# Designing an antibody Fv against a Micrococcales transcriptional regulator

The target is a transcriptional regulator from Micrococcales, possibly one domain of it: MSAELDPVIHSPVRLRLLGLLTSVDSLEFGLARDELGVSDSTLSQASAALEQAGYVKPTKRRVGRSTRAWLAITDDGLLALRAYVAAIHEITGL

The starting Fv, numbered sequentially along each chain: VH: EVQLQQSGTVLARPGASVKMSCEASGYSFILFLIHWLKKRPGQGLEWIGTIDTMDGKTSYNQRFKGKAKLTAVTSTSTAYMELSSLTNEDSAVYYCTRSKLLTPGSPSFYYWGQGTTLTVSS VL: DIQMTQTTSSLSASLGDRVTISCRASQDISNYLTWYQQKPDGTVKLLIYYASRLRSGVPSRFSGSGSGTDYSLTISNLEQEDVANYFCQQSYSAPPTFGGGTKLEIK

Predicted structure:
């Protein structure tokens, strides 16, 4: 069974979030939301699904009086994303 | 702790070749790309090329095709750059860095080797 | 390729000063701008990503600003340890390209 698309990654928001996280060590939740152009709830649902799969790791950090969340792609997430891209290439012939 | 340890200072004559190393530790070597950069005094860094350590595929800046050759050995988590037909223009500090994937843009470089100084003199 | 220009090659300032280092891109890079510090011993650290976001562990006296083609790095309350070469990089498109750097010295 080759060329299967990981259903956790195969979502416009989740795929775009993973791609964004490959550019940085970690990314503040608000910046990720703004770059993706989605609502808080949409990003929260996407990140929760990726976290449940072990592909994304959230971290909370204090910034002044408030606590802010950062997102980072995990090693498992990076491996899964590379496999997803390979599957797309096989399916499309690209 | 992520570390990129580069080989020591090199003195070389024009026309020679040199091979320098970048040994990675503290992370899964095959999951990350290794990039090589050139720094000459008074000039901005130049991207030389990139190697995908998982499959050995390389991409090069056109300026460095034929000058640089990138390889990697996964069993020792070490990337290599060979520079050939050395001239005075090759005298520089060379850095290795890593990134996760090549996206449509360029990565930001969070982890750097300490640099390898190459001096080419007659 | 996108050209990155830092017109000031060296800058001299006193302890406690506020200094600003400029970087200009040859086209709009939409805040995909990274700042690095290169210490005299050659070591390089990333300071700022996305034009204004501090990397974890970087002192808050460092800040970044700008948009479009024009970007700046500001160092407040200058300390001796800030003696370094500061250079920018665009992360907007391949290949990555870098400014020529601005060397900061304490007088």
């Amino acid at each position: 069974m080759s060329a299967e698309l990981d259903p956790v990654i195969h979502s416009p928001v989740r795929l775009r979030l993973l791609g964004l996280l490959t550019s940085v060590d970690s990314l503040e939740f608000g910046l990720a939301r703004d770059e993706l152009g989605v609502s808080d709830s949409t990003l929260s649902q996407a990140s929760a699904a990726l976290e449940q799969a072990g592909y994304v790791k959230p971290t909370k950090r204090r910034v002044g009086r408030s606590t802010r969340a950062w997102l980072a792609i995990t090693d498992d997430g990076l491996l899964a994303l590379r496999a997803y891209v390979a599957a797309i290439h096989e399916i499309t012939g690209l | 702790e992520v570390q990129l340890q580069q080989s020591g200072t090199v003195l070389a004559r024009p026309g020679a070749s040199v091979k320098m190393s970048c040994e990675a530790s503290g992370y899964s070597f095959i999951l990350f790309l290794i990039h090589w950069l050139k720094k000459r005094p008074g000039q901005g860094l130049e991207w030389i090329g990139t190697i995908d350590t998982m499959d050995g595929k390389t991409s090069y800046n056109q300026r460095f095709k034929g000058k640089a050759k990138l390889t990697a050995v996964t069993s020792t988590s070490t990337a290599y750059m060979e520079l050939s037909s050395l001239t005075n223009e090759d005298s520089a500090v060379y850095y290795c860095t890593r990134s996760k994937l090549l996206t449509p843009g360029s990565p930001s470089f969070y982890y750097w080797g300490q640099g390898t100084t190459l001096t080419v003199s007659s | 390729d996108i050209q990155m220009t830092q017109t000031t090659s060296s800058l001299s300032a006193s302890l406690g000063d506020r200094v600003t280092i400029s970087c200009r891109a040859s086209q709009d890079i939409s805040n995909y701008l990274t700042w690095y510090q290169q210490k005299p011993d050659g070591t390089v650290k990333l300071l700022i990503y996305y034009a204004s976001r501090l990397r974890s562990g970087v002192p808050s006296r460092f800040s970044g600003s700008g948009s479009g083609t024009d970007y700046s790095l500001t160092i407040s309350n200058l300390e001796q340890e800030d003696v370094a070469n500061y250079f920018c990089q665009q992360s907007y498109s391949a290949p990555p390209t870098f400014g020529g750097g601005t060397k900061l010295e304490i007088k």

All structures and binding changes here are computed predictions, not lab measurements.

Trial 1. What does VH M54Q + Y110V, in CDR-H2 and CDR-H3, do? Result: it ranks lower than the start, which remains the working design. Q54 hydrogen-bonds to target R82 where methionine packed, while V110 loses most of tyrosine's contact with target V24 and D25. Elsewhere, VL R55 gains a salt bridge to target D25 and VL Y32 loses its hydrogen bond to target E35. Lost packing may be the cost, but neither swap is tested alone.

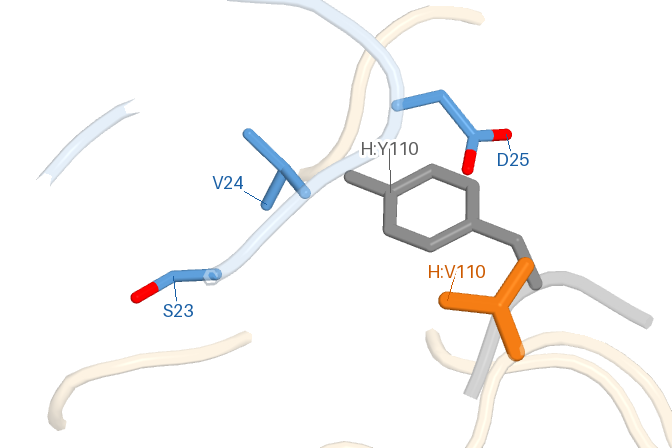
VH Y110V near target S23, V24 and D25, with the old side chain gray, the new one orange and target residues blue. In every panel, a dashed line is a polar contact in that particular model; the text counts only contacts that most of the models share.

Trial 2. How does VH D52G, in CDR-H2, fare? Result: it is expected to reduce affinity and is dropped. Glycine cannot make aspartate's salt bridge to target R82. New contacts from VH L102 and T103 apparently do not make up for that charge pair.

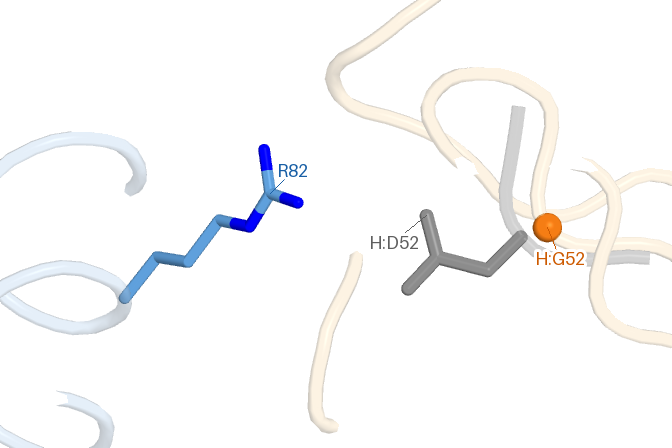
VH D52G beside target R82.

Trial 3. What about VL Y32F + Y49F, in CDR-L1 and the framework? Result: the ranking is about level, so both tyrosines stay. Without its hydroxyl, F32 loses the hydrogen bond to target E35, while F49 still rests on target V24. VH S28 gains a hydrogen bond to target D75. Neither hydroxyl seems essential.

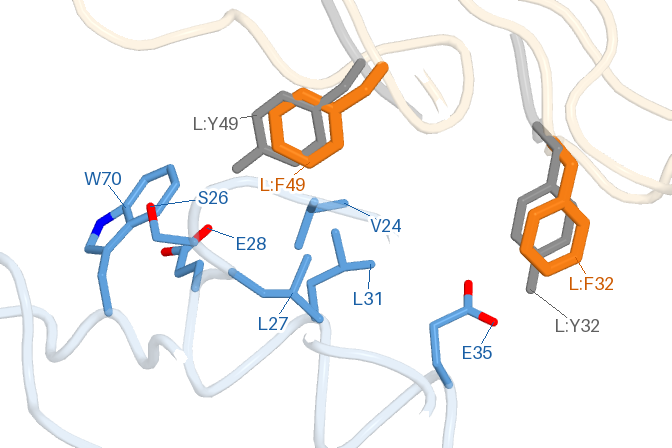
VL Y32F + Y49F with target residues including V24, E28 and E35.

Trial 4. What follows from VH T103F, in CDR-H3? Result: the modelled interface improves, and the swap enters the working design. Threonine only grazes target T22 and S23, whereas phenylalanine reaches L81 and V85 on a target helix. Covering these hydrophobic side chains with a large ring probably explains the gain.

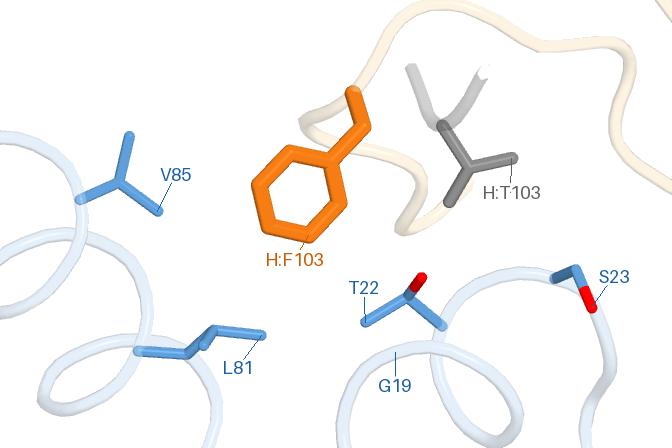
VH T103F among target G19, T22, S23, L81 and V85.

Trial 5. Where does VH M54L + P107R, in CDR-H2 and CDR-H3, land? Result: it scores far below the working design and is discarded. Beforehand, M54 lies against target R82 and P107 brushes target S23. Afterward, the Fv cannot be placed reliably, so there are no contacts to compare. Removing proline might loosen the loop, but either swap could be responsible.

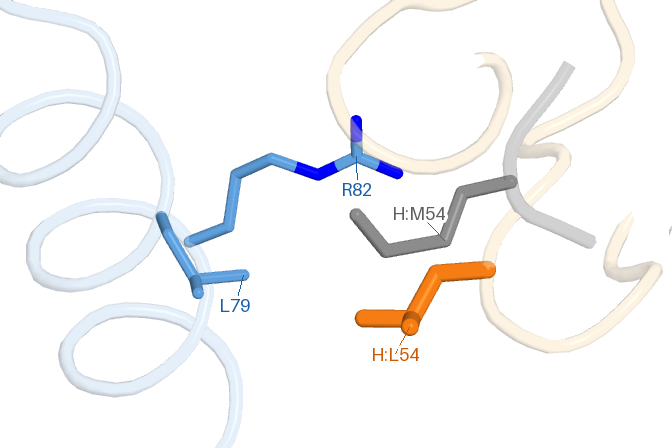
VH M54L near target L79 and R82.

Trial 6. What happens with VL Y32R, in CDR-L1? Result: it is predicted to boost binding and is carried forward. The hydrogen bond to target E35 becomes a salt bridge, suggesting that this acid prefers a positive partner. VL Y50 trades its own bond to E35 for contact with target V24, while VH K100 and L101 add contacts with target L21 and T22.

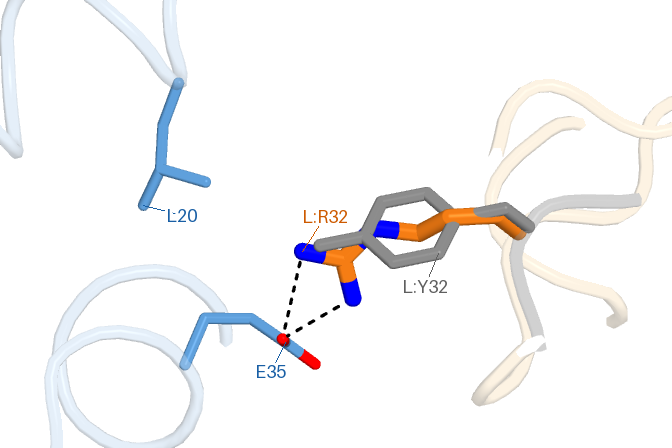
VL Y32R near target L20 and E35.

Trial 7. How does VH I30V + VL Y49L, in CDR-H1 and the light framework, compare? Result: the modelled interface deteriorates, and neither swap is kept. V30 skims target R82, where isoleucine had no steady contact. L49 settles on target V24 but gives up tyrosine's light touches on target S26, L27, E28 and W70, and VL Y50 leaves V24. The broader ring may fit better, though the swaps are not separated.

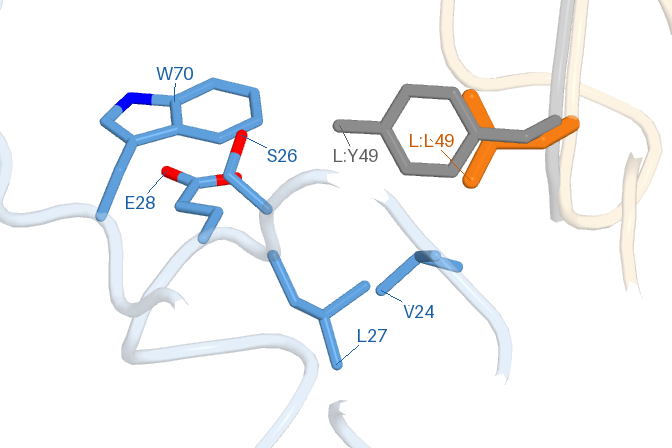
VL Y49L with target V24, S26, L27, E28 and W70.

Trial 8. What comes of VH L31N + M54E, in CDR-H1 and CDR-H2? Result: it ranks far lower and is rejected. E54 keeps the packing against target R82 and adds a salt bridge. However, polar N31 loses leucine's close fit against target D75 and L79, and VH Y111 loses its hydrogen bond to target D25. The missing leucine is a plausible cause, but M54E may contribute.

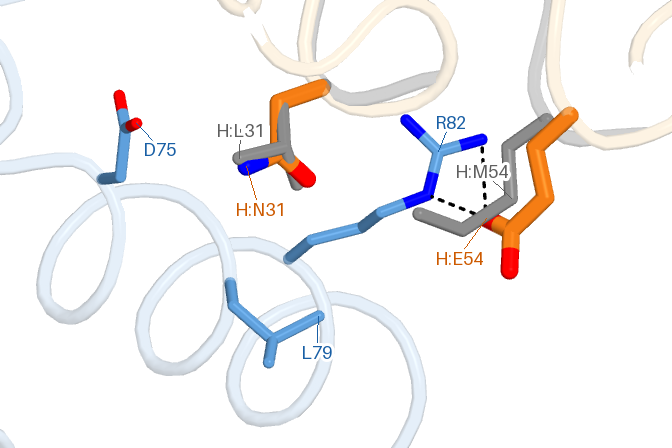
VH L31N + M54E beside target D75, L79 and R82.

Trial 9. What does VH F109L, in CDR-H3, do? Result: predicted binding is essentially unchanged, and F109 stays. Neither side chain holds a contact with the target. VH K100 and L101 lose their contacts with target L21 and T22 at no evident cost.

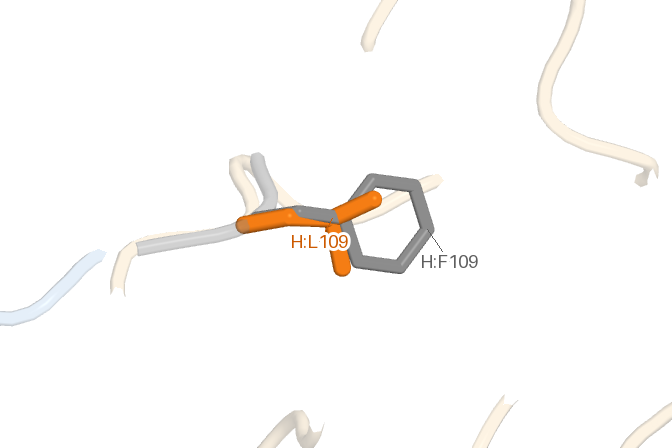
VH F109L, with no target residue close enough to draw.

Trial 10. How about VH F32Y, in CDR-H1? Result: it scores alongside the working design and is not adopted. Both rings sit against target L78. The new hydroxyl bonds to target D75, while VH K100 loses its bond to the target L21 backbone, so the two changes may cancel.

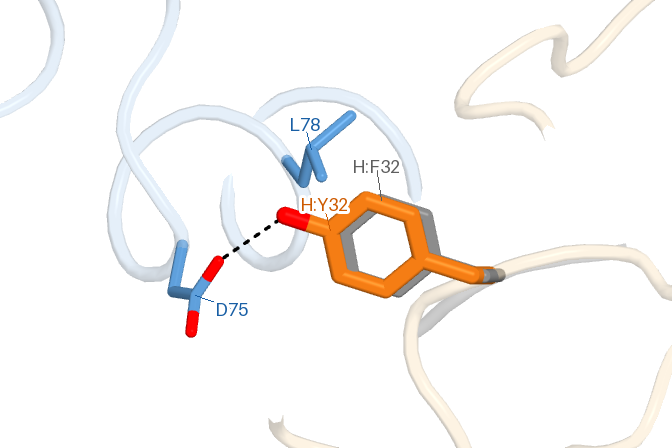
VH F32Y beside target D75 and L78.

Trial 11. Where does VH P104Y, in CDR-H3, rank? Result: about level, leaving the working design as it is. Neither proline nor tyrosine engages the target steadily. Nearby, VH L101 exchanges its packing against target T22 for a hydrogen bond from its own backbone.

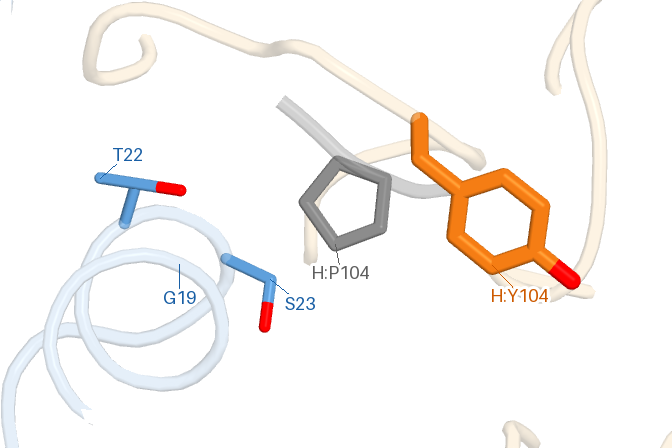
VH P104Y near target G19, T22 and S23.

Trial 12. What happens with VH P104Y + VL A94L, in CDR-H3 and CDR-L3? Result: the pair is expected to enhance affinity, and both swaps join the working design. Y104 now lies against target helix residues G19 and L20, where glycine's lack of a side chain may leave room for a ring. VH L101 gains its backbone bond to target T22, and VL Y49 closes onto target V24. VL position 94 has no steady target contact before or after. Since P104Y alone is neutral, L94 may help indirectly, but the contacts do not show how, and A94L is not tested alone.

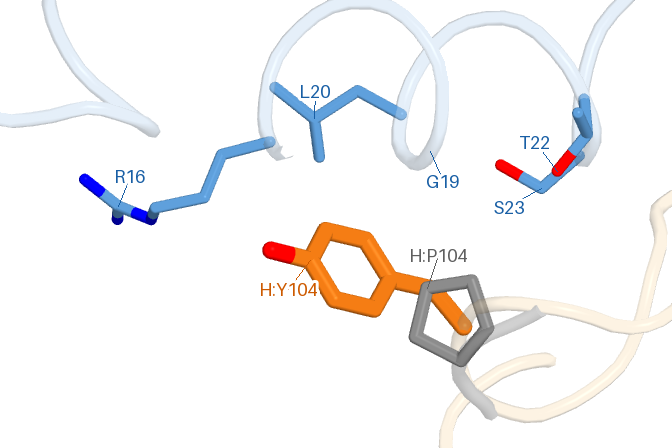
VH P104Y among target R16, G19, L20, T22 and S23.

Trial 13. How does VH L101S, in CDR-H3, fare? Result: it is predicted to diminish binding sharply, so leucine stays. L101 nestles against target L81 and R82 and bonds through its backbone to target T22. With small, polar serine, no trustworthy arrangement of the complex emerges, suggesting that leucine is a hydrophobic anchor.

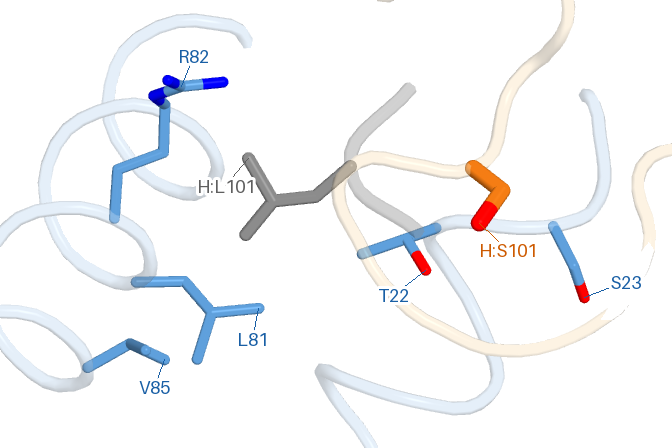
VH L101S with target T22, S23, L81, R82 and V85.

Trial 14. What follows from VH S108H, in CDR-H3? Result: it scores below the working design and is set aside. Serine pairs backbone to backbone with target S23. Histidine still bonds to that target backbone and adds packing against S23 and V24, but the original pairing goes, as does VL Y50's contact with V24. The extra bulk may disturb a close fit.

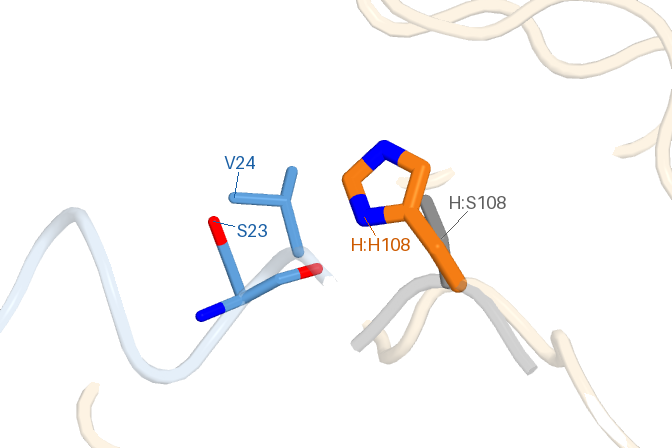
VH S108H beside target S23 and V24.

Trial 15. What does VL S91I, in CDR-L3, do? Result: the ranking holds about steady, and serine is retained. Neither residue makes a lasting target contact. VH F103 picks up a contact with target T22 without apparent benefit.

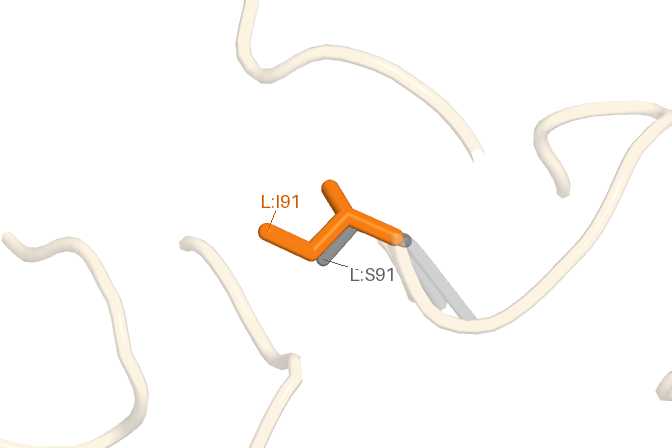
VL S91I, with no target residue near enough to show.

Trial 16. How does VL R32K, in CDR-L1, compare? Result: expected affinity is about the same, and arginine remains. Lysine preserves the salt bridge to target E35, which suggests that positive charge matters more here than arginine's shape.

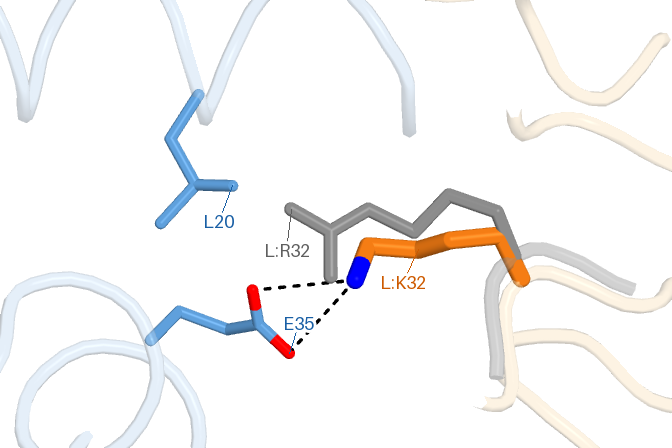
VL R32K near target L20 and E35.

The best design comes from trial 12 and carries VH T103F + P104Y and VL Y32R + A94L. It ranks far higher than the start, with a confidently predicted interface: VH: EVQLQQSGTVLARPGASVKMSCEASGYSFILFLIHWLKKRPGQGLEWIGTIDTMDGKTSYNQRFKGKAKLTAVTSTSTAYMELSSLTNEDSAVYYCTRSKLLFYGSPSFYYWGQGTTLTVSS VL: DIQMTQTTSSLSASLGDRVTISCRASQDISNRLTWYQQKPDGTVKLLIYYASRLRSGVPSRFSGSGSGTDYSLTISNLEQEDVANYFCQQSYSLPPTFGGGTKLEIK

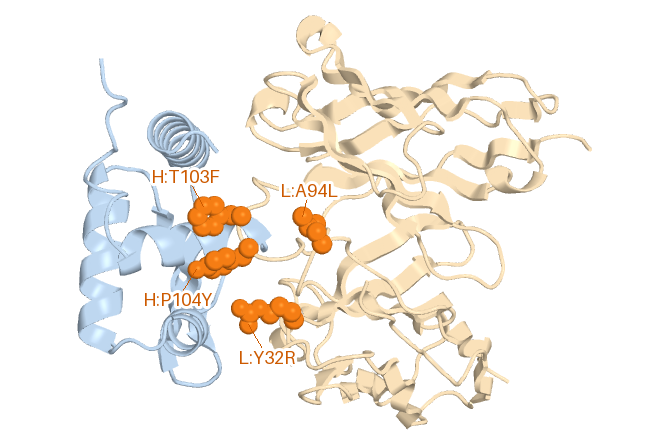
The final complex, with the target pale blue, the binder pale orange and side chains that differ from the start as orange spheres.

For this target, the predictions favor a CDR-H3 that covers the helices with hydrophobic and aromatic side chains. VH L101 meets target L81 and R82, and VH F103 meets target L15, G19, L81 and V85. VH Y104 covers target G19 and L20, though a gain appears only together with VL A94L. VH K100, S108 and Y110 hydrogen-bond to the target backbone between L21 and D25.

They also favor complementary charges: VH D52 opposite target R82, and arginine or lysine at VL 32 opposite target E35. VL R53, never varied, pairs with target E28. Further packing comes from VH L31, F32 and M54 along the target's D75 to R82 helical stretch, and from the VL Y49 and Y50 rings around target V24.

The predictions argue against a small polar residue at VH 101, removing the acid at VH 52, and histidine's bulk at VH 108. Replacing VH L31, M54, P107 or Y110, or the ring at VL 49, also looks risky, although that evidence comes only from paired swaps.